Interviewer: The target is a nucleotidyltransferase domain-containing protein from Prevotella, possibly just one domain of it.

Target: MEARLYGSEARGDARPDSDIDLLILVDQPTVTGKDEDAIFAPLYQLELQSGVIINPLIIPKSQWGANVSPFYINVENEGVVL

Starting antibody Fv: VH: QVQLQQPGAELVKPGASVKLSCKASGYTFTNDIFNWVKQRPGQGLEWIGNVFPSDGKTNYNEKFKNKATLTVDTSSSTAYMQLSSLTSDDSAFYYCVRFGPDFSFYWGQGTLVTVSA VL: EIVMTQAAPSVPVTPGESVSISCRSSKSLVRRNGMILLNWFLQRPGQSPQLLIYRVSRRASGVPDRFSGSGSETAFTLRTSRVEAEDVGVYYCMQIGVPPFTFGSGTKLELK

A model of the two together, with the target as the first chain:
């Protein structure tokens, strides 16, 4: 499992009230609702504790880059592996 | 088997304070968020605030900021809410609610606070 | 503060009937990543509330599949098919996306 920061935080131009955008690349080829809950719930608890909005996006690693999009290009160019 | 144990009732006088307890068992206490919810008879539910056992941080509904104080004691796995300067408007059920790391919600049975001269 | 509105204070039902309970928010609950943190609770007579549905449409553990949830933006619906006597009580929606967390006013499901 790999996590990447993207958006304004990755670019270094985040405002103090900016969301934290996280791309989470998982090793399994499909993501079940149970898998999502196991990832999202701790991040949401961290959001509540920190006061900063955290927006997770989960994609199977095997599917990342399968269809090249402007989003894919931007994350590959600007993203920060954590 | 998450269990949240609250005393059933508290009878208190106007102007006094009361400290309500919520004893947790059946899970790891420090991985949770403890919420408190008020329910007056014939009325709906109101979120009071929450507390994080991991560091004691609190968040309050502004409506209750000067009424409630939320704390935790990790050594006894117990969350507390102190209600101050009690009036008849404070007579209600008060629930502790565990918000777990899996989007679970477990409610205690509630404590009925009755403020009466 | 996000106001949650349940327009129907009560819904009379006959056992075996299907019902829908509505909940509306004063602001969109959709986050930038599409996640919506909207829950449904049932409070049976004399009991504390119980989680039925989380994240709009996901059933909590042990909840019968006759319960379902749907909606987006500002409008949400809880449905239950083939109502049973144990389904009597007050249904609350709750948003947990933006503090202060807020509940709907409740909709009482009663046998008639």
């Amino acid at each position: 499992m790999e996590a990447r920061l993207y958006g304004s935080e990755a670019r270094g131009d985040a405002r103090p009230d900016s969301d934290i955008d996280l791309l989470i690349l998982v090793d399994q080829p499909t993501v079940t609702g149970k898998d999502e809950d196991a990832i999202f719930a701790p991040l949401y608890q961290l959001e509540l504790q920190s006061g900063v909005i955290i927006n997770p996006l989960i994609i199977p690693k095997s599917q990342w880059g399968a269809n090249v999009s402007p989003f894919y290009i931007n994350v590959e160019n600007e993203g920060v592996v954590l | 088997q998450v269990q949240l144990q609250q005393p059933g009732a508290e009878l208190v006088k106007p102007g006094a304070s009361v400290k309500l307890s919520c004893k947790a068992s059946g899970y790891t206490f420090t991985n949770d968020i403890f919420n408190w919810v008020k329910q007056r008879p014939g009325q709906g539910l109101e979120w009071i605030g929450n507390v994080f056992p991991s560091d004691g941080k609190t968040n309050y509904n502004e409506k209750f900021k000067n009424k409630a104080t939320l704390t935790v004691d990790t050594s006894s796995s117990t969350a507390y809410m102190q209600l101050s300067s009690l009036t008849s408007d404070d007579s209600a059920f008060y629930y502790c609610v565990r918000f777990g790391p899996d989007f679970s919600f477990y409610w205690g049975q509630g404590t009925l606070v009755t403020v009466s001269a | 503060e996000i106001v949650m509105t349940q327009a129907a204070p009560s819904v009379p039902v006959t056992p075996g009937e299907s019902v829908s309970i509505s909940c509306r928010s004063s602001k969109s609950l959709v986050r930038r990543n599409g996640m919506i943190l909207l829950n449904w609770f049932l409070q049976r007579p004399g009991q504390s509330p119980q989680l039925l549905i989380y994240r709009v449409s996901r059933r909590a553990s042990g909840v019968p599949d006759r319960f379902s949830g749907s909606g987006s933006e500002t409008a949400f619906t809880l449905r239950t098919s083939r109502v049973e006597a144990e389904d009597v009580g007050v249904y609350y929606c709750m948003q947990i996306g933006v503090p202060p967390f807020t509940f709907g006013s409740g909709t009482k499901l009663e046998l008639k």

Where is the site?

Designer: It spans a helical stretch, G33 to S50, and nearby strand and loop residues, including D19, D21 and I53 to I58. Binder residues carry HC or LC, for heavy or light chain, and are numbered sequentially along each; unprefixed residues are the target's. All structures and outcomes are computed, not measured. Each trial is compared with the parent sequence, the best design so far.

Interviewer: Evaluate HC N59Y + HC F99M + LC I96L: better, worse or equivalent?

Designer: Predicted equivalent, so the parent sequence stays. HC M99 keeps phenylalanine's contacts with Y44 and Q45. HC Y59 gains a hydrogen bond to the Q49 backbone, while LC L96 loses packing against Y44, perhaps an even trade.

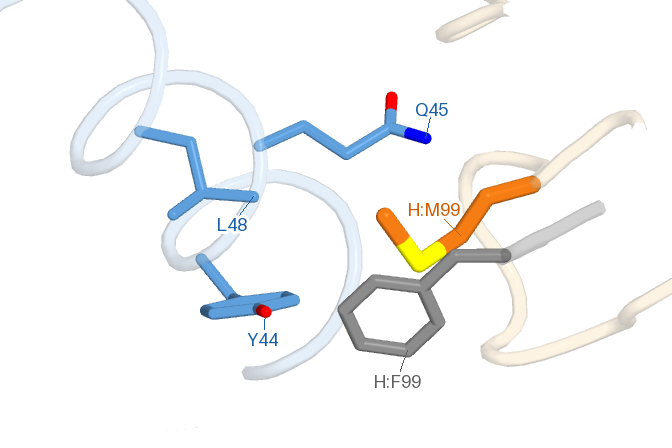
HC F99M near Y44, Q45 and L48, with the old side chain gray, the new orange and target residues blue. Each close-up shows one of several predicted models, with close polar atoms joined by dashes; the description keeps to bonds found in a majority of the models.

Interviewer: Does HC K57E + HC F103Y + LC Y54P + LC R58G weaken binding?

Designer: Yes, greatly, in the prediction, and no reliable pose emerges. LC Y54 hydrogen-bonds to D37 and LC R58 pairs with E36 and D37; proline and glycine can do neither, a plausible cause.

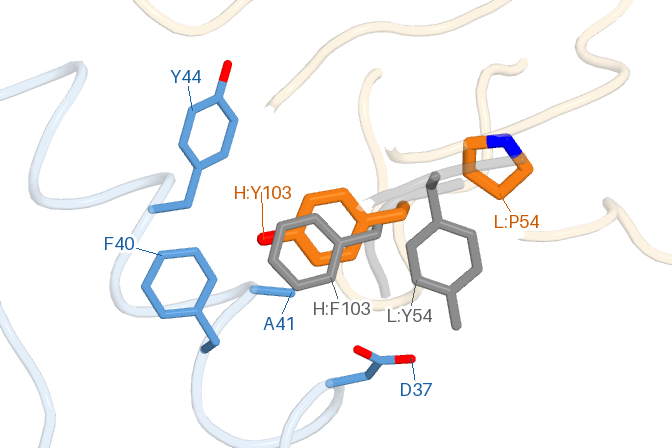
HC F103Y + LC Y54P near D37, F40, A41 and Y44.

Interviewer: How does HC K57W + LC L37M change binding?

Designer: It leaves predicted binding about as is, and neither is kept. HC W57 still lies against Q49 but loses lysine's hydrogen bond. LC M37 covers Y44 as leucine does.

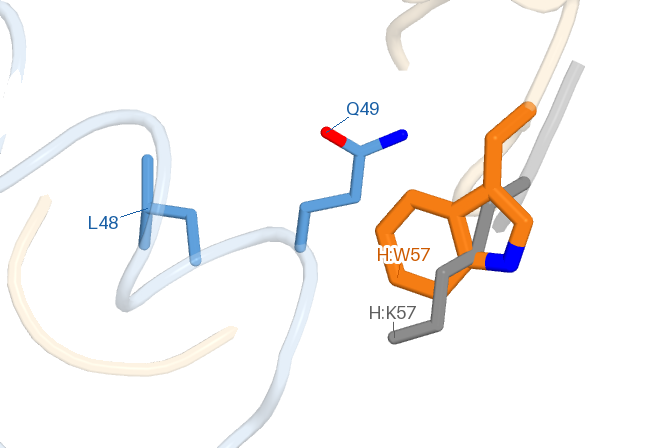
HC K57W near L48 and Q49.

Interviewer: How would you rate LC N33K + LC G34M + LC I96Q?

Designer: A better predicted binder, and the new parent sequence. In the first LC loop, glycine makes no steady contact, whereas LC M34 reaches F40, L57 and I58. LC K33 also meets L57, and LC Q96 preserves the Y44 contacts. Covering that hydrophobic patch probably helps, though no replacement is isolated.

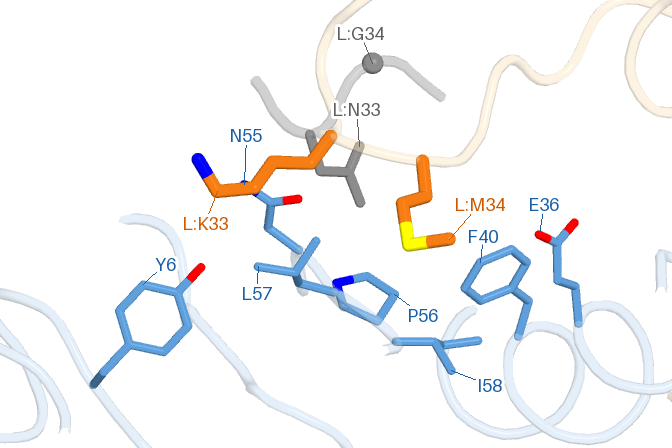
LC N33K + LC G34M near F40, N55, L57 and I58.

Interviewer: Does HC F99G + HC P101N + LC R55Y cost affinity?

Designer: Yes, predicted affinity falls sharply, with no trustworthy pose. The original HC residues only graze the target, but LC R55 forms salt bridges with E36 and D37, which neutral tyrosine cannot.

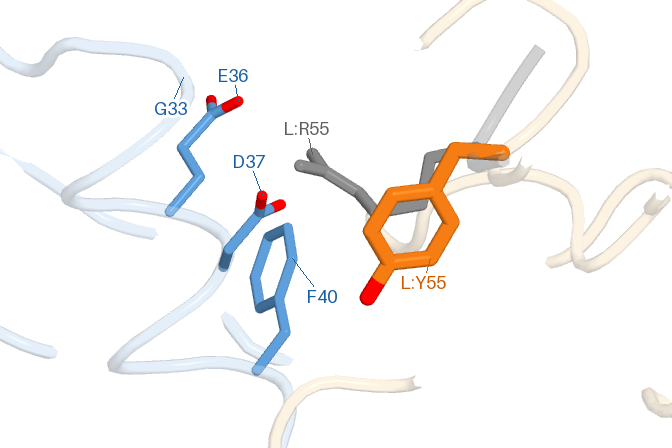
LC R55Y near G33, E36, D37 and F40.

Interviewer: What does HC D55Y + HC G100L + LC K33V + LC L37S do?

Designer: It badly erodes modelled binding, leaving the pose uncertain. Serine may be too small to cover Y44 as LC L37 does, and HC L100 may crowd Q45.

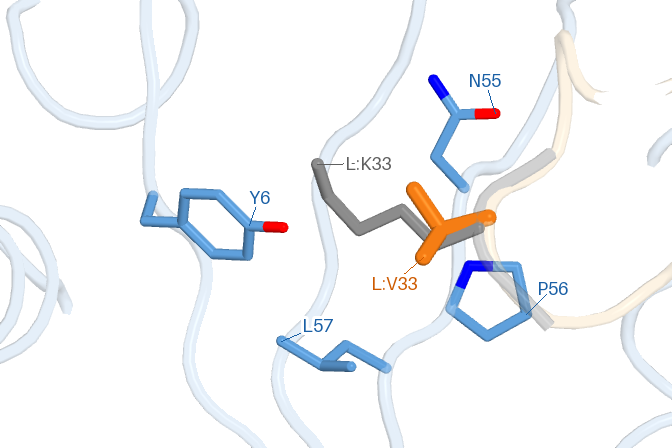
LC K33V near Y6, N55, P56 and L57.

Interviewer: Evaluate HC I33F + HC F52I + HC F103L + LC F101V.

Designer: A far worse predicted binder, without a dependable pose. The originals sit along the helix, HC F103 against D37, F40 and A41, the others against L48. The replacements remain hydrophobic, suggesting that shape matters too.

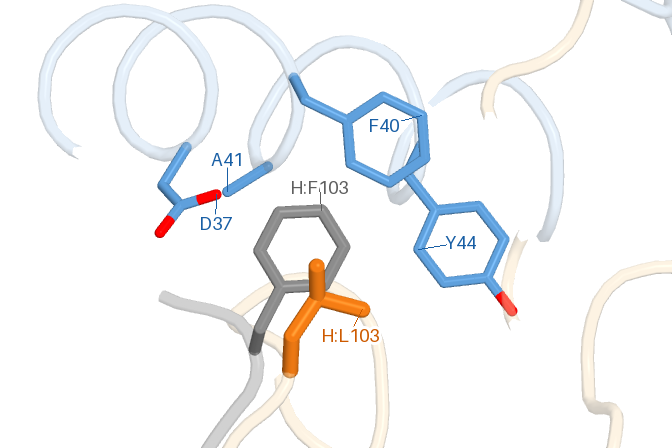
HC F103L near D37, F40, A41 and Y44.

Interviewer: Does HC F99Y + HC P101D weaken binding?

Designer: No, it strengthens predicted binding, and both carry forward. These third-loop HC positions go from grazing the helix to resting on it, HC Y99 against Y44 and L48, HC D101 against Q45. That apparently outweighs packing lost elsewhere.

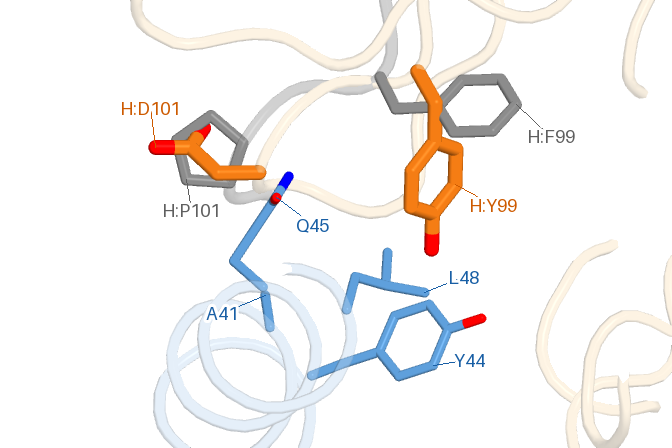
HC F99Y + HC P101D near A41, Y44, Q45 and L48.

Interviewer: What is the effect of HC F103W + LC R32Y + LC F101L?

Designer: It erodes predicted binding. HC W103 keeps phenylalanine's packing and adds a hydrogen bond to the D37 backbone. However, LC Y32 loses the E47 salt bridge, the likelier cost, and LC L101 makes no steady contact.

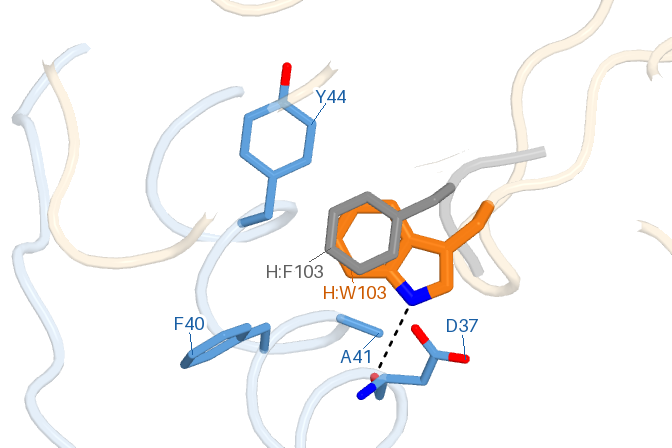
HC F103W near D37, F40, A41 and Y44.

Interviewer: Is HC Y99F + LC K33N better, worse or equivalent?

Designer: Far worse, by prediction. Both restore starting residues. HC F99 gives up packing against Y44 and L48 for a backbone hydrogen bond to Q45, and LC N33 leaves L57 for N55 and P56. Either could be responsible.

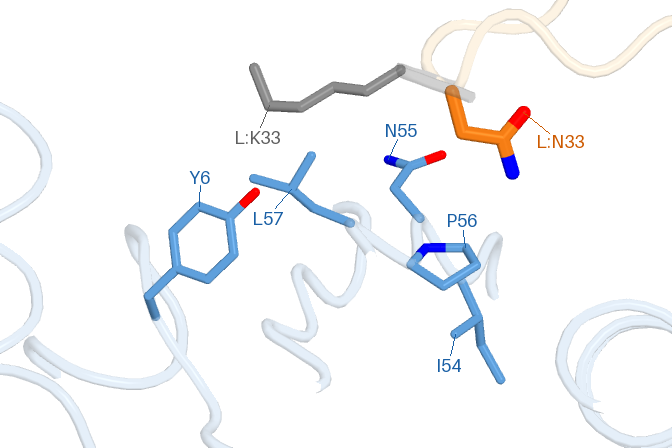
LC K33N near N55, P56 and L57.

Interviewer: Is binding weaker with HC G100F + HC D102S + LC R31K?

Designer: Yes, much weaker in the model. HC F100 touches Q45 but loses glycine's backbone hydrogen bond, and neighboring loop residues lose packing, suggesting that bulk unsettles the loop. LC K31 also drops the D19 salt bridge.

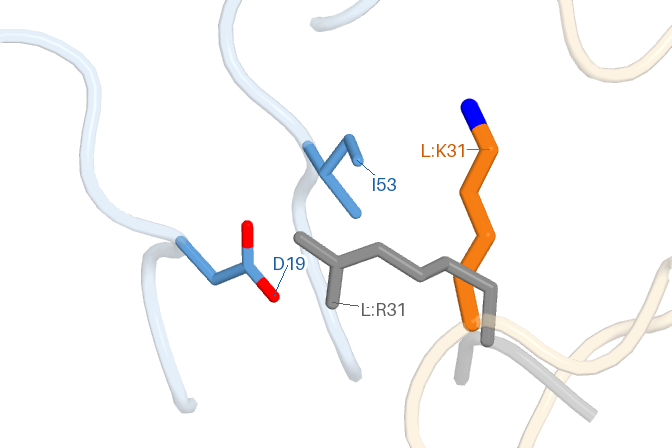
LC R31K near D19 and I53.

Interviewer: How does HC N31D + HC N59R + LC R31F affect binding?

Designer: It boosts predicted binding and becomes the parent sequence. HC R59 reaches the L48 backbone, which asparagine does not; HC D31 makes no steady contact. LC F31 trades the D19 salt bridge for a backbone hydrogen bond to N55, while LC R32 gains hydrogen bonds to I54 and N55, and LC K33 pairs with D21. The D19 bridge thus seems dispensable.

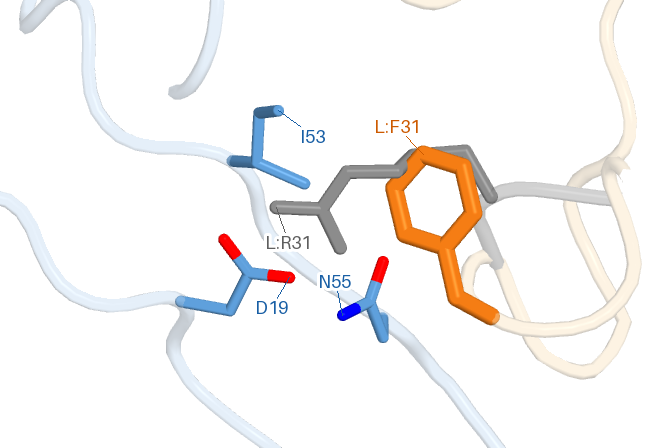
LC R31F near D19, I53 and N55.

Interviewer: Evaluate HC F52W + LC K33L + LC R58K + LC Q96S.

Designer: A much poorer predicted binder, with no credible pose. Leucine cannot pair with D21 as LC K33 does, and LC S96 offers Y44 less surface. The individual effects are unresolved.

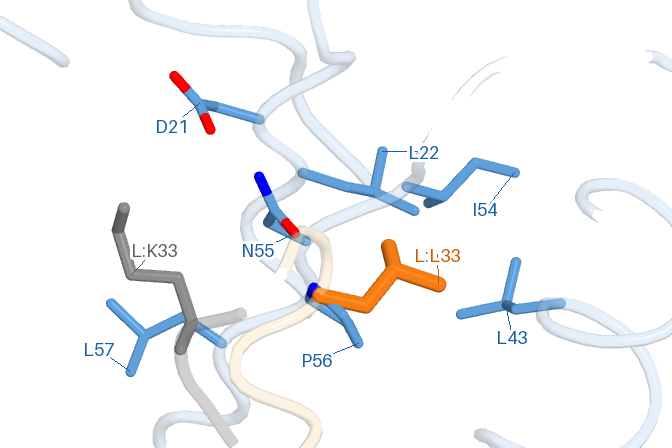
LC K33L laid onto the parent sequence's pose, near D21, N55 and L57.

Interviewer: Does HC F52W + HC R59Q + LC R32Y + LC R55L weaken binding?

Designer: Yes, severely, as predicted, and the pose is unreliable. Removing LC R32 and LC R55 takes away the charges facing E47, E36 and D37. HC W52 may also be too bulky beside L48 and Q49.

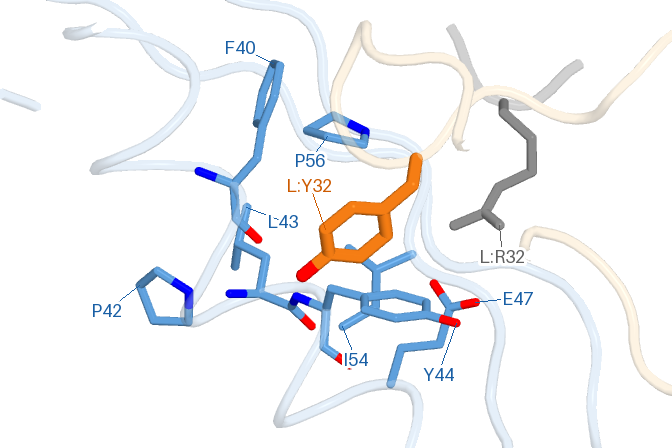
LC R32Y laid onto the parent sequence's pose, near Y44, E47 and I54.

Interviewer: What does HC F52L + HC F105H + LC V98L + LC F101H do?

Designer: It boosts predicted binding, and all are kept. HC L52 retains Q49 but loses L48, and the others make little or no contact. Elsewhere, HC F103 and LC Q96 gain contacts with Y44 as HC Y99 leaves it. The contacts don't clearly explain the improvement.

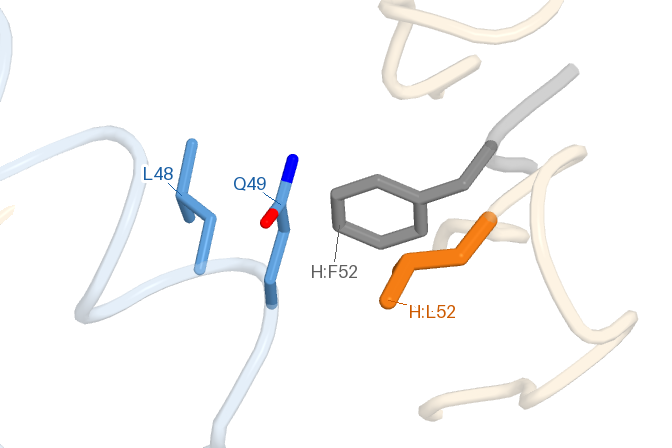
HC F52L near L48 and Q49.

Interviewer: How would you rate HC L52R + HC G100L + LC L37A?

Designer: Far worse in the prediction, with no convincing pose. HC L100 may disrupt the backbone hydrogen bond to Q45, and LC A37 probably leaves Y44 less covered. HC R52 adds charge where leucine rests against Q49.

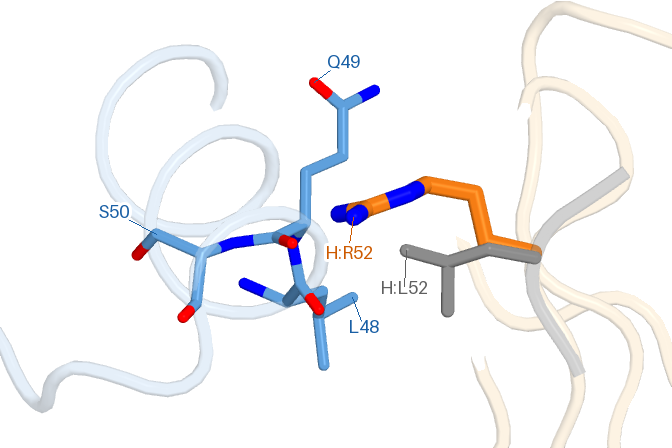
HC L52R laid onto the parent sequence's pose, near L48, Q49 and S50.

Interviewer: Which design is best overall?

Designer: The one completed by HC F52L + HC F105H + LC V98L + LC F101H. It has a confidently modelled interface and is predicted to bind far better than the start.

Final Fv: VH: QVQLQQPGAELVKPGASVKLSCKASGYTFTDDIFNWVKQRPGQGLEWIGNVLPSDGKTRYNEKFKNKATLTVDTSSSTAYMQLSSLTSDDSAFYYCVRYGDDFSHYWGQGTLVTVSA VL: EIVMTQAAPSVPVTPGESVSISCRSSKSLVFRKMMILLNWFLQRPGQSPQLLIYRVSRRASGVPDRFSGSGSETAFTLRTSRVEAEDVGVYYCMQQGLPPHTFGSGTKLELK

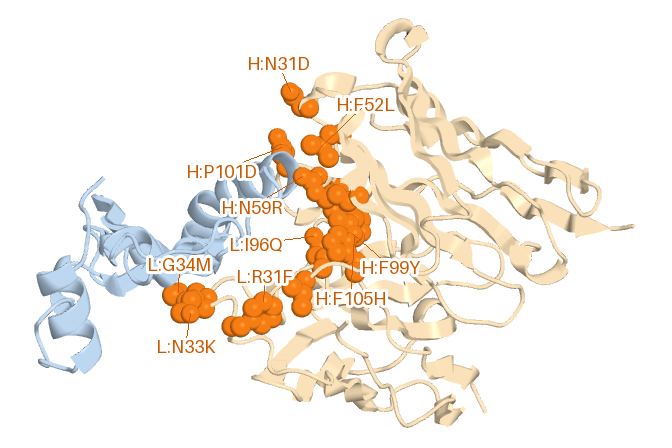
The final complex, target pale blue and binder pale orange, with side chains that differ from the start as orange spheres.

Interviewer: What does this target want from a binder?

Designer: The predictions favor positive charge at its acidic residues: LC R55 and LC R58 at E36 and D37, supported by a hydrogen bond from LC Y54, and LC R32 at E47. They favor hydrophobic cover over F40, Y44, L57 and I58, shared among HC F103, LC M34, LC M35 and LC L37, with LC Q96 hydrogen-bonding to Y44. Around Q45, L48 and Q49, they favor glycine at HC 100, medium-sized hydrophobic residues at HC 33 and HC 52, and HC R59 reaching the backbone.

Avoid removing those LC arginines, enlarging HC G100, shrinking LC L37, or reverting HC Y99 and LC K33 together. Every trial combines replacements, so the advice for any single position is an inference.